The target is ribosome recycling factor from Gammaproteobacteria.

Target sequence: MKTSPNHIPVINLPSLLRKVIKAYALKAGIRASGCELYRIGRSRNWQLKASFEQLEHVVAFIQDSEEPSWQWLVNYLMSQRQALSHDELMRIAKLKSDITVNQLMARTDCTIAEARKVIDELEWLIE

Starting minibinder sequence: YPRRSWREQGFNEREIRRFERLFRRYFRRNPREGEAESFEDEMEYVFDEFTDEYMPRFERERARQ

Predicted starting complex, target first:
Amino acid sequence: MKTSPNHIPVINLPSLLRKVIKAYALKAGIRASGCELYRIGRSRNWQLKASFEQLEHVVAFIQDSEEPSWQWLVNYLMSQRQALSHDELMRIAKLKSDITVNQLMARTDCTIAEARKVIDELEWLIE
Amino acid sequence: YPRRSWREQGFNEREIRRFERLFRRYFRRNPREGEAESFEDEMEYVFDEFTDEYMPRFERERARQ
């Protein structure tokens, strides 16, 4: 799915270092994909800023590593990507009054299923 | 806590003892500021910063052997 170049998704990674081993190597690989990875203050919670393309690279890096303690992150990141994709599609769809499924797909290169979900949700909104 | 975290990152016992000495010095030079929710979170923070700073040095040392 395409996104605006000026809209970078942010994913929360609560207690990241408590959930993995070899954290130095993990952080290095994530940052090598071009992502911004940072701790929230001095807390145990982290944030990842990554475009959808960068996120795909991160997921591939983790899968290729074969480090078992990192693999939960694959499912988590894919779930977060799906939720963020939906939110971004909603935002884009709201920019044009009465956008259709086909128009949304043409603007964003999303799947028909993704576009239908967005359009269905917009039709249920009560303002 | 620091020994377990370093062991989880794949260091052997000799390396862990060296890390402990350097970490204790590093921790004394970077006093706690009280922003963390707990002492455990603060220790994790300082250890993570220490590891980021010192890991490349240790990796270069291993490569020369």
């Amino acid at each position: 799915m395409k996104t605006s170049p000026n809209h970078i998704p942010v994913i929360n990674l609560p207690s990241l270092l408590r959930k993995v081993i070899k954290a130095y190597a993990l952080k290095a690989g994530i940052r090598a994909s071009g992502c911004e990875l940072y701790r929230i203050g001095r807390s145990r919670n982290w944030q990842l800023k990554a475009s959808f393309e960068q996120l795909e690279h991160v997921v591939a890096f983790i899968q290729d590593s074969e480090e078992p303690s990192w693999q939960w992150l694959v499912n988590y990141l894919m779930s977060q990507r799906q939720a963020l994709s939906h939110d971004e599609l909603m935002r884009i769809a709201k920019l044009k009054s009465d956008i259709t499924v086909n128009q949304l797909m043409a603007r964003t290169d999303c799947t028909i299923a993704e576009a239908r979900k967005v359009i269905d949700e917009l039709e249920w909104l009560i303002e | 806590y620091p020994r377990r975290s370093w062991r989880e990152q794949g260091f052997n016992e000799r390396e862990i003892r060296r890390f402990e000495r350097l970490f204790r010095r590093y921790f004394r030079r970077n006093p706690r500021e009280g922003e963390a929710e707990s002492f455990e979170d603060e220790m994790e923070y300082v250890f993570d910063e220490f590891t980021d700073e010192y890991m490349p040095r240790f990796e270069r040392e291993r490569a020369r052997q």

All structures and outcomes described here come from computed predictions, and none from measurement.

## Step 1: positions 9 and 11

In the variant with glutamine 9 to glutamate and phenylalanine 11 to leucine, the predicted interaction is greatly strengthened. In binder helix 1, Gln9 merely rests against target Lys22. Glu9 also reaches target Tyr24 and hydrogen bonds to the backbone of Ala23, Tyr24 and Ala25, whose amides suit a carboxylate. Loop residue 11 makes no lasting contact in either form, so Glu9 is the likelier cause, although it is not tested alone. This variant becomes the parent.

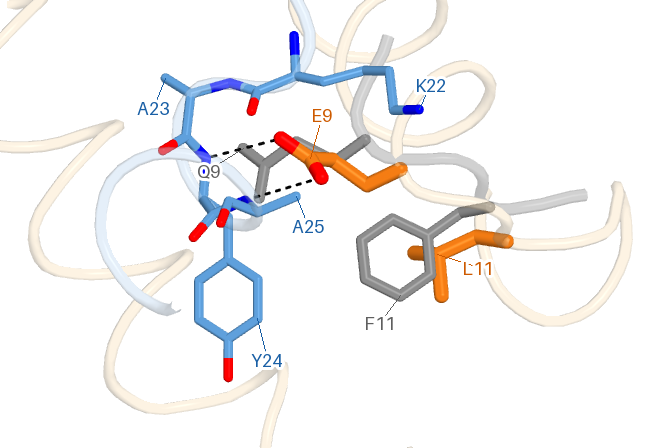
Glutamine 9 to glutamate and phenylalanine 11 to leucine, with the old binder overlaid on the new pose; old side chains are gray, new ones orange, and target Lys22 to Ala25 blue. These views use one predicted model apiece and draw its polar contacts as dashes; only those that persist from model to model count as bonds in the text.

## Step 2: positions 9 and 44

Compared with the parent, glutamate 9 to aspartate with glutamate 44 to leucine is predicted to bind far more weakly. The variant cannot be placed reliably on the target. The shorter Asp9 may not reach the target backbone, while Leu44, in helix 3, cannot replace Glu44's salt bridges to target Arg18 and Arg39. Neither mutation is kept.

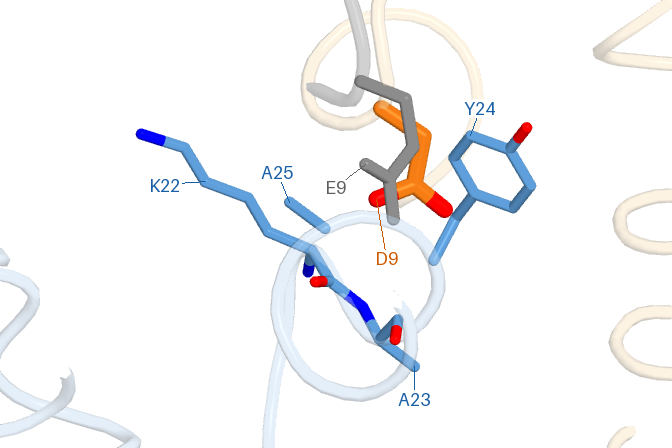
Glutamate 9 to aspartate, with target Lys22 to Ala25.

## Step 3: position 8

Checked in silico, glutamate 8 to arginine looks like a downgrade. Arg8, in helix 1, retains the contact with target Ile21 and adds hydrogen bonds to the backbone of Val20 and Lys22. However, binder Glu9 loses its bond to target Ala25, which may outweigh these gains. The parent stands.

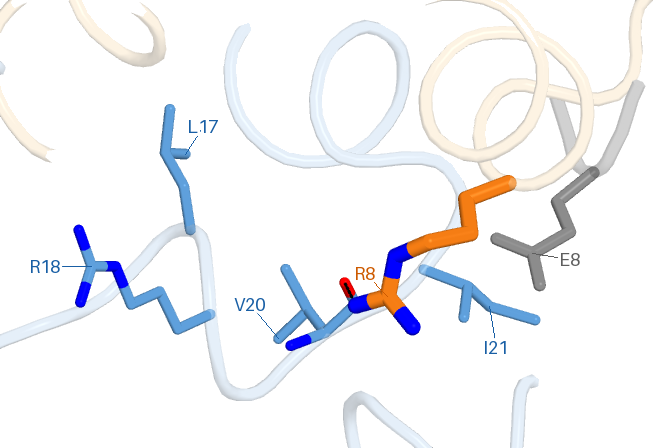
Glutamate 8 to arginine, with the old binder overlaid on the new pose beside target Leu17, Arg18, Val20 and Ile21.

## Step 4: positions 8 and 59

With glutamate 8 to asparagine and glutamate 59 to aspartate, predicted affinity is sharply diminished. Asn8 gains a main-chain hydrogen bond with target Lys22, but Asp59, in helix 3, only grazes target Tyr24, to which Glu59 hydrogen bonds. Binder Glu9 also loses its packing against Tyr24 and its bond to Ala25. A looser hold on this region plausibly explains the result, and the pair is discarded.

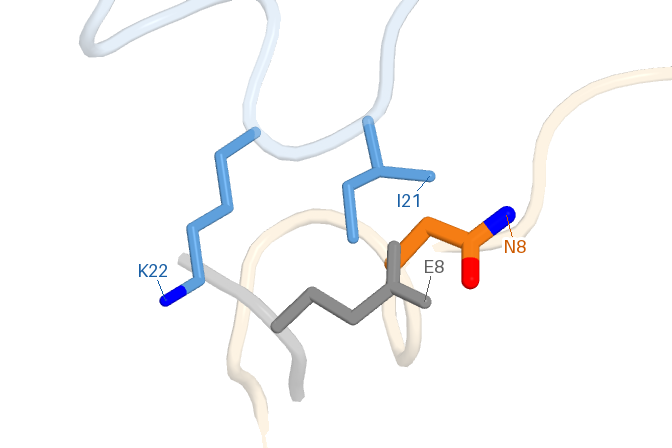
Glutamate 8 to asparagine, with target Ile21 and Lys22.

## Step 5: positions 9 and 46

The mutant combining glutamate 9 to methionine and valine 46 to leucine is classed as strongly affinity-reducing in the prediction. Met9 still lies against target Tyr24 but makes none of the backbone hydrogen bonds. Residue 46, in helix 3, has no stable target contact before or after, which points to position 9. The parent is retained.

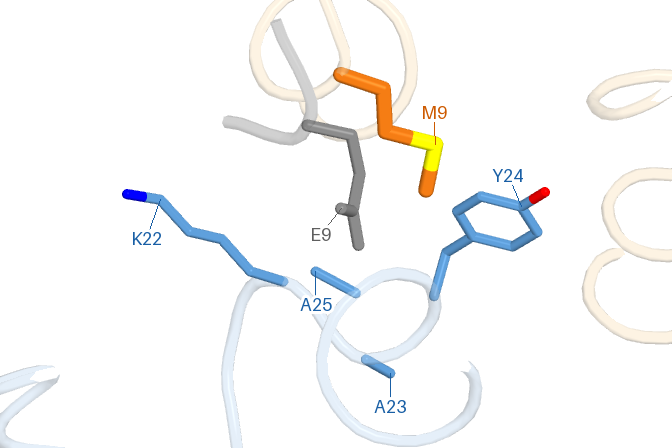
Glutamate 9 to methionine, with target Lys22 to Ala25.

## Step 6: position 35

It would seem that glutamate 35 to tyrosine leaves predicted affinity about where it was. This loop residue gives up its salt bridge to target Arg42 but stays packed against it. Either the bridge contributes little or the aromatic ring compensates for it. The parent keeps Glu35.

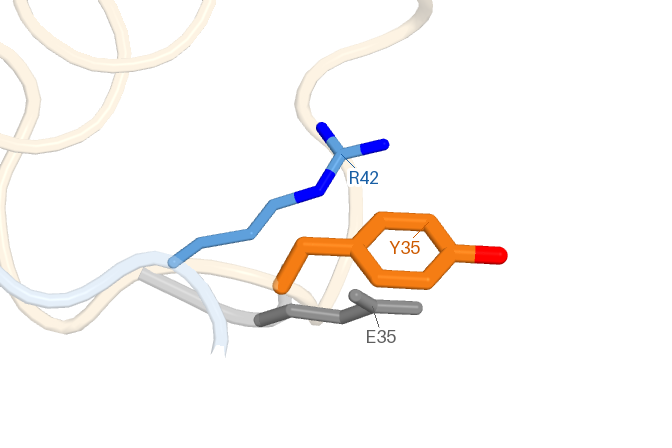
Glutamate 35 to tyrosine, with target Arg42.

## Step 7: position 55

In the methionine 55 to tyrosine variant, the modelled interaction is greatly weakened. Both side chains pack against target Tyr24 from helix 3, but binder Glu9 now loses its bond to target Ala25. The rigid ring may fit less easily than flexible methionine and disturb the neighbouring contacts. Met55 stays.

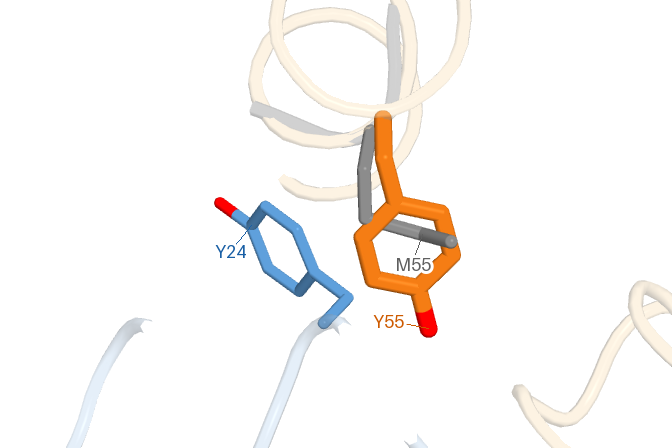
Methionine 55 to tyrosine, with target Tyr24.

## Step 8: position 9

Against the parent, glutamate 9 to methionine alone gives far weaker predicted binding. Contact with target Tyr24 survives, while the Lys22 contact and the backbone hydrogen bonds disappear. This mutation therefore suffices for a loss like that in step 5, and it is not adopted.

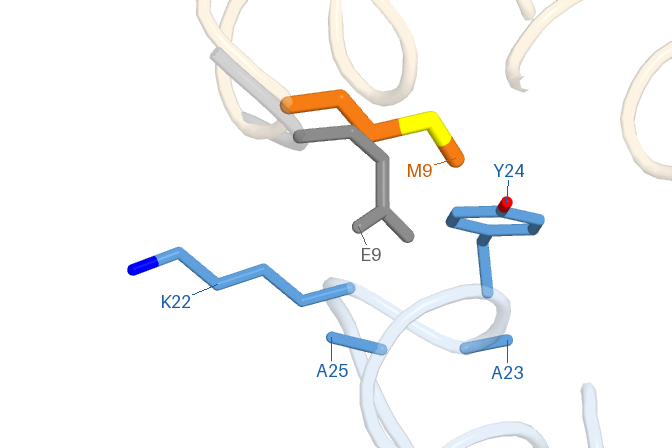
Glutamate 9 to methionine, beside target Lys22 to Ala25.

## Step 9: positions 9 and 44

Assessed computationally, glutamate 9 to methionine with glutamate 44 to phenylalanine looks like a severe downgrade. No dependable binding arrangement emerges. Met9 is already costly, so any further harm from removing the charge facing target Arg18 and Arg39 cannot be separated out. Both mutations are dropped.

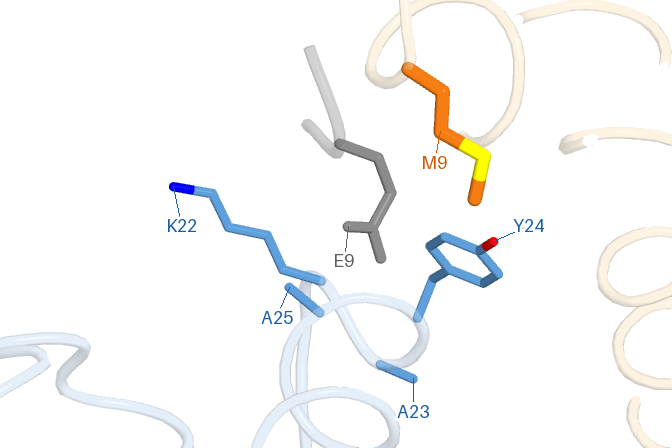
Glutamate 9 to methionine, shown with target Lys22 to Ala25.

## Step 10: positions 41 and 52

With aspartate 41 to asparagine and aspartate 52 to leucine, computed affinity falls far below the parent's. In the parent, these helix 3 aspartates form salt bridges with target Arg18 and Lys27, respectively. The variant's placement is uncertain, perhaps because neutral side chains cannot secure the helix on this basic surface. Both aspartates are retained.

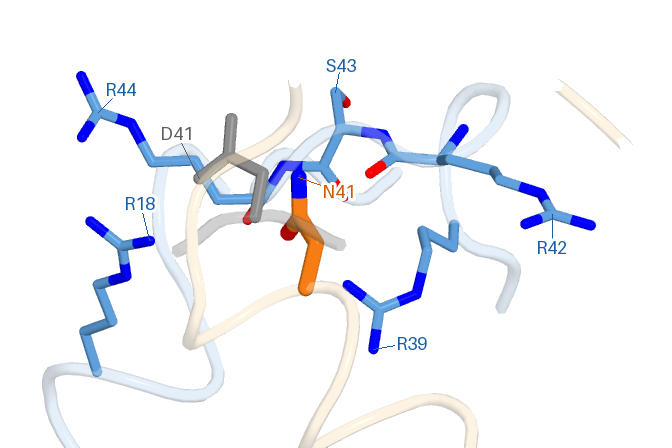
Aspartate 41 to asparagine, overlaid on the parent's pose, with target Arg18, Arg39, Arg42 and Arg44.

## Step 11: positions 8 and 41

The mutant carrying glutamate 8 to tyrosine and aspartate 41 to tyrosine is predicted to be strongly affinity-reducing. It has no well-defined bound position. Losing the salt bridge to target Arg18 is a possible cause shared with step 10, though added bulk near target Ile21 or Arg44 could also matter. The parent is unchanged.

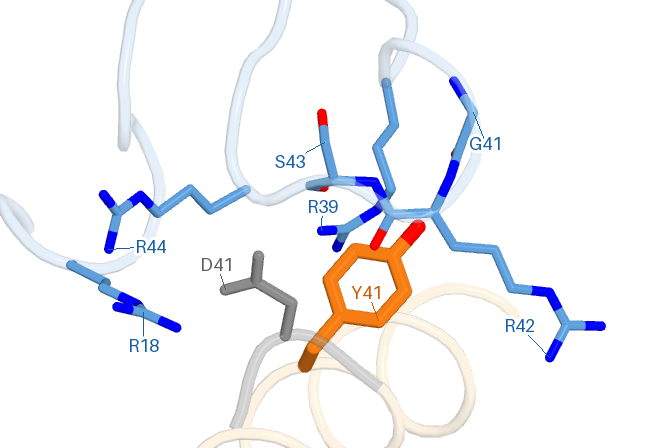
Aspartate 41 to tyrosine, overlaid on the parent's pose, with target Arg18, Arg39 and Gly41 to Arg44.

## Step 12: position 31

Proline 31 to phenylalanine appears to leave predicted affinity higher. Neither side chain makes a persistent target contact from this loop, and binder Glu35 loses its salt bridge to target Arg42, so the contacts do not explain the gain. Removing proline may let the loop settle differently. This variant becomes the parent.

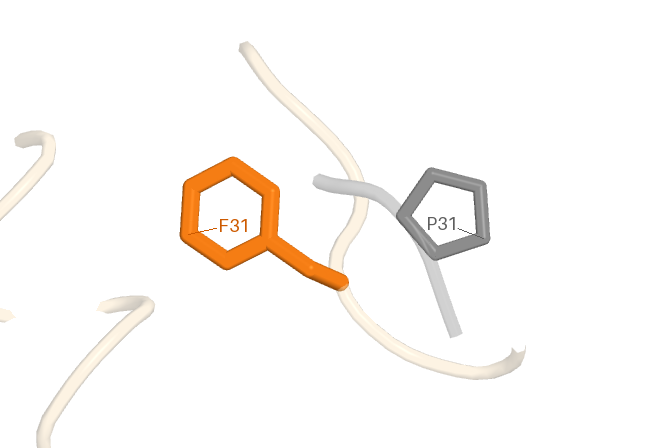
Proline 31 to phenylalanine, with no target residue close enough to draw.

## Step 13: positions 35 and 48

In the variant with glutamate 35 to glutamine and aspartate 48 to leucine, the predicted interaction is greatly weakened. Gln35 still touches target Arg42. Leu48, in helix 3, keeps the contact with target Leu17 but forfeits salt bridges to Lys27 and Arg39. Binder Glu44 also disengages from Leu17 and Arg39, although binder Glu49 picks up the latter. Disruption of this charged network is the probable cause, and neither mutation is kept.

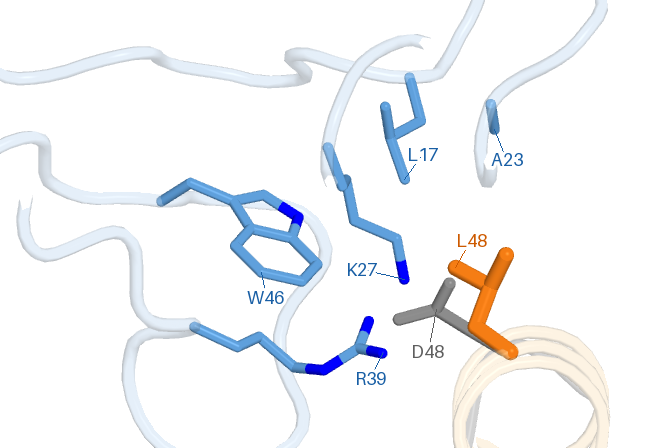
Aspartate 48 to leucine, with target Leu17, Ala23, Lys27, Arg39 and Trp46.

## Step 14: position 9

Relative to the Phe31 parent, glutamate 9 to methionine is computed to bind far more weakly. Met9 again retains only the contact with target Tyr24, suggesting that the altered loop does not make the backbone hydrogen bonds dispensable. Glu9 stays.

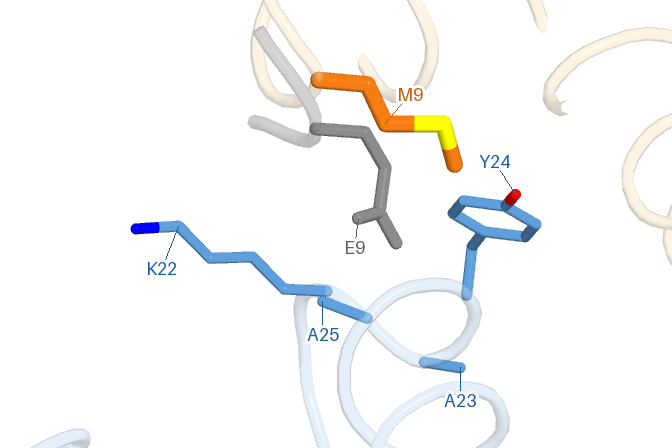
Glutamate 9 to methionine, near target Lys22 to Ala25.

## Step 15: position 9

Examined in silico, glutamate 9 to isoleucine looks like a downgrade. Ile9 also lacks the hydrogen bonds, but it packs against both target Lys22 and Tyr24, which may explain why it costs less than methionine. It is not carried forward.

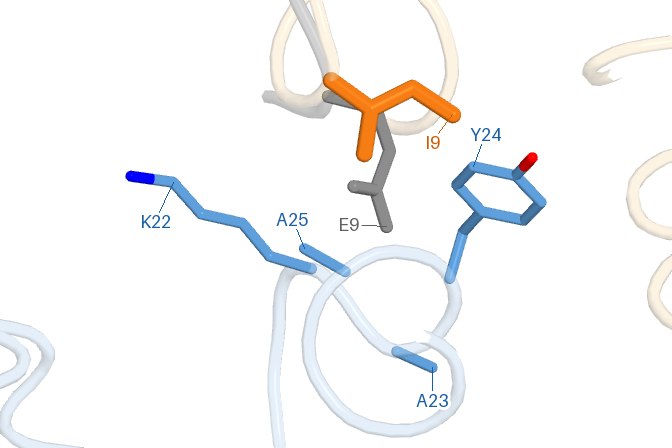
Glutamate 9 to isoleucine, with target Lys22 to Ala25.

## Step 16: positions 9 and 46

With glutamate 9 to methionine and valine 46 to leucine, expected affinity is much diminished. Met9 loses the backbone bonds, and binder Glu59 no longer hydrogen bonds to target Tyr24. Leu46 just brushes target Arg42, apparently too little to compensate. The parent stands.

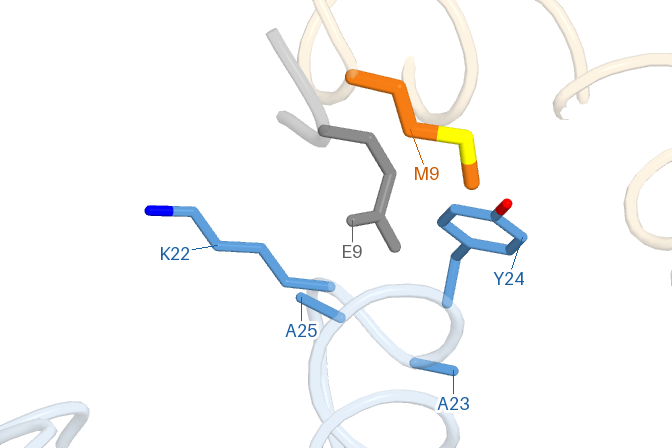
Glutamate 9 to methionine, alongside target Lys22 to Ala25.

## Step 17: positions 44 and 48

The prediction classes glutamate 44 to threonine with aspartate 48 to tyrosine as strongly affinity-reducing. Thr44 makes no sustained contact, while Tyr48 lies against target Leu17 and Ala23. The salt bridges from these positions to target Arg18, Lys27 and Arg39 vanish, as does that from binder Asp41 to Arg18. Packing seems a poor substitute for charge here, and the pair is discarded.

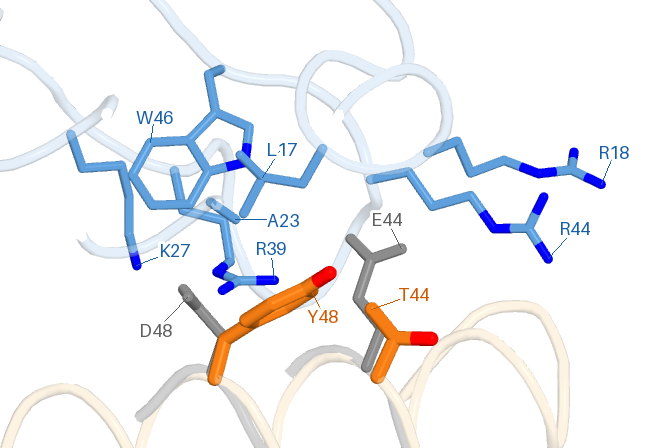
Aspartate 48 to tyrosine and glutamate 44 to threonine, with target residues including Leu17, Arg18, Ala23, Lys27 and Arg39.

## The resulting design

The best design is that of step 12, which carries Glu9, Leu11 and Phe31 and is predicted to bind far better than the start.

Final sequence: YPRRSWREEGLNEREIRRFERLFRRYFRRNFREGEAESFEDEMEYVFDEFTDEYMPRFERERARQ

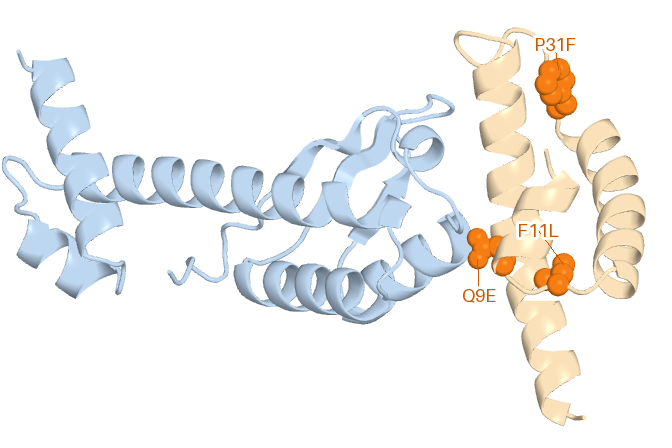
The final complex, with the target pale blue, the binder pale orange and side chains that differ from the start as orange spheres.

The predictions favor glutamate at binder position 9, where it accepts hydrogen bonds from the target backbone at Ala23 to Ala25. Nearby, binder Thr51, Met55 and Pro56 pack around target Tyr24, and Glu59 hydrogen bonds to it. They also favor an acidic face on helix 3, with Asp41, Glu44, Asp48 and Asp52 meeting target Arg18, Lys27, Arg31, Arg39 and Arg44, although these acids are only ever replaced in double mutants. In the binder loop, position 35 tolerates tyrosine, and phenylalanine is preferred to proline at 31.

The changes to avoid, according to the predictions, are hydrophobic residues at position 9, removal of the helix 3 charges, and mutations such as Arg8 or Tyr55 that keep their own contacts but appear to loosen Glu9's hold on the target backbone.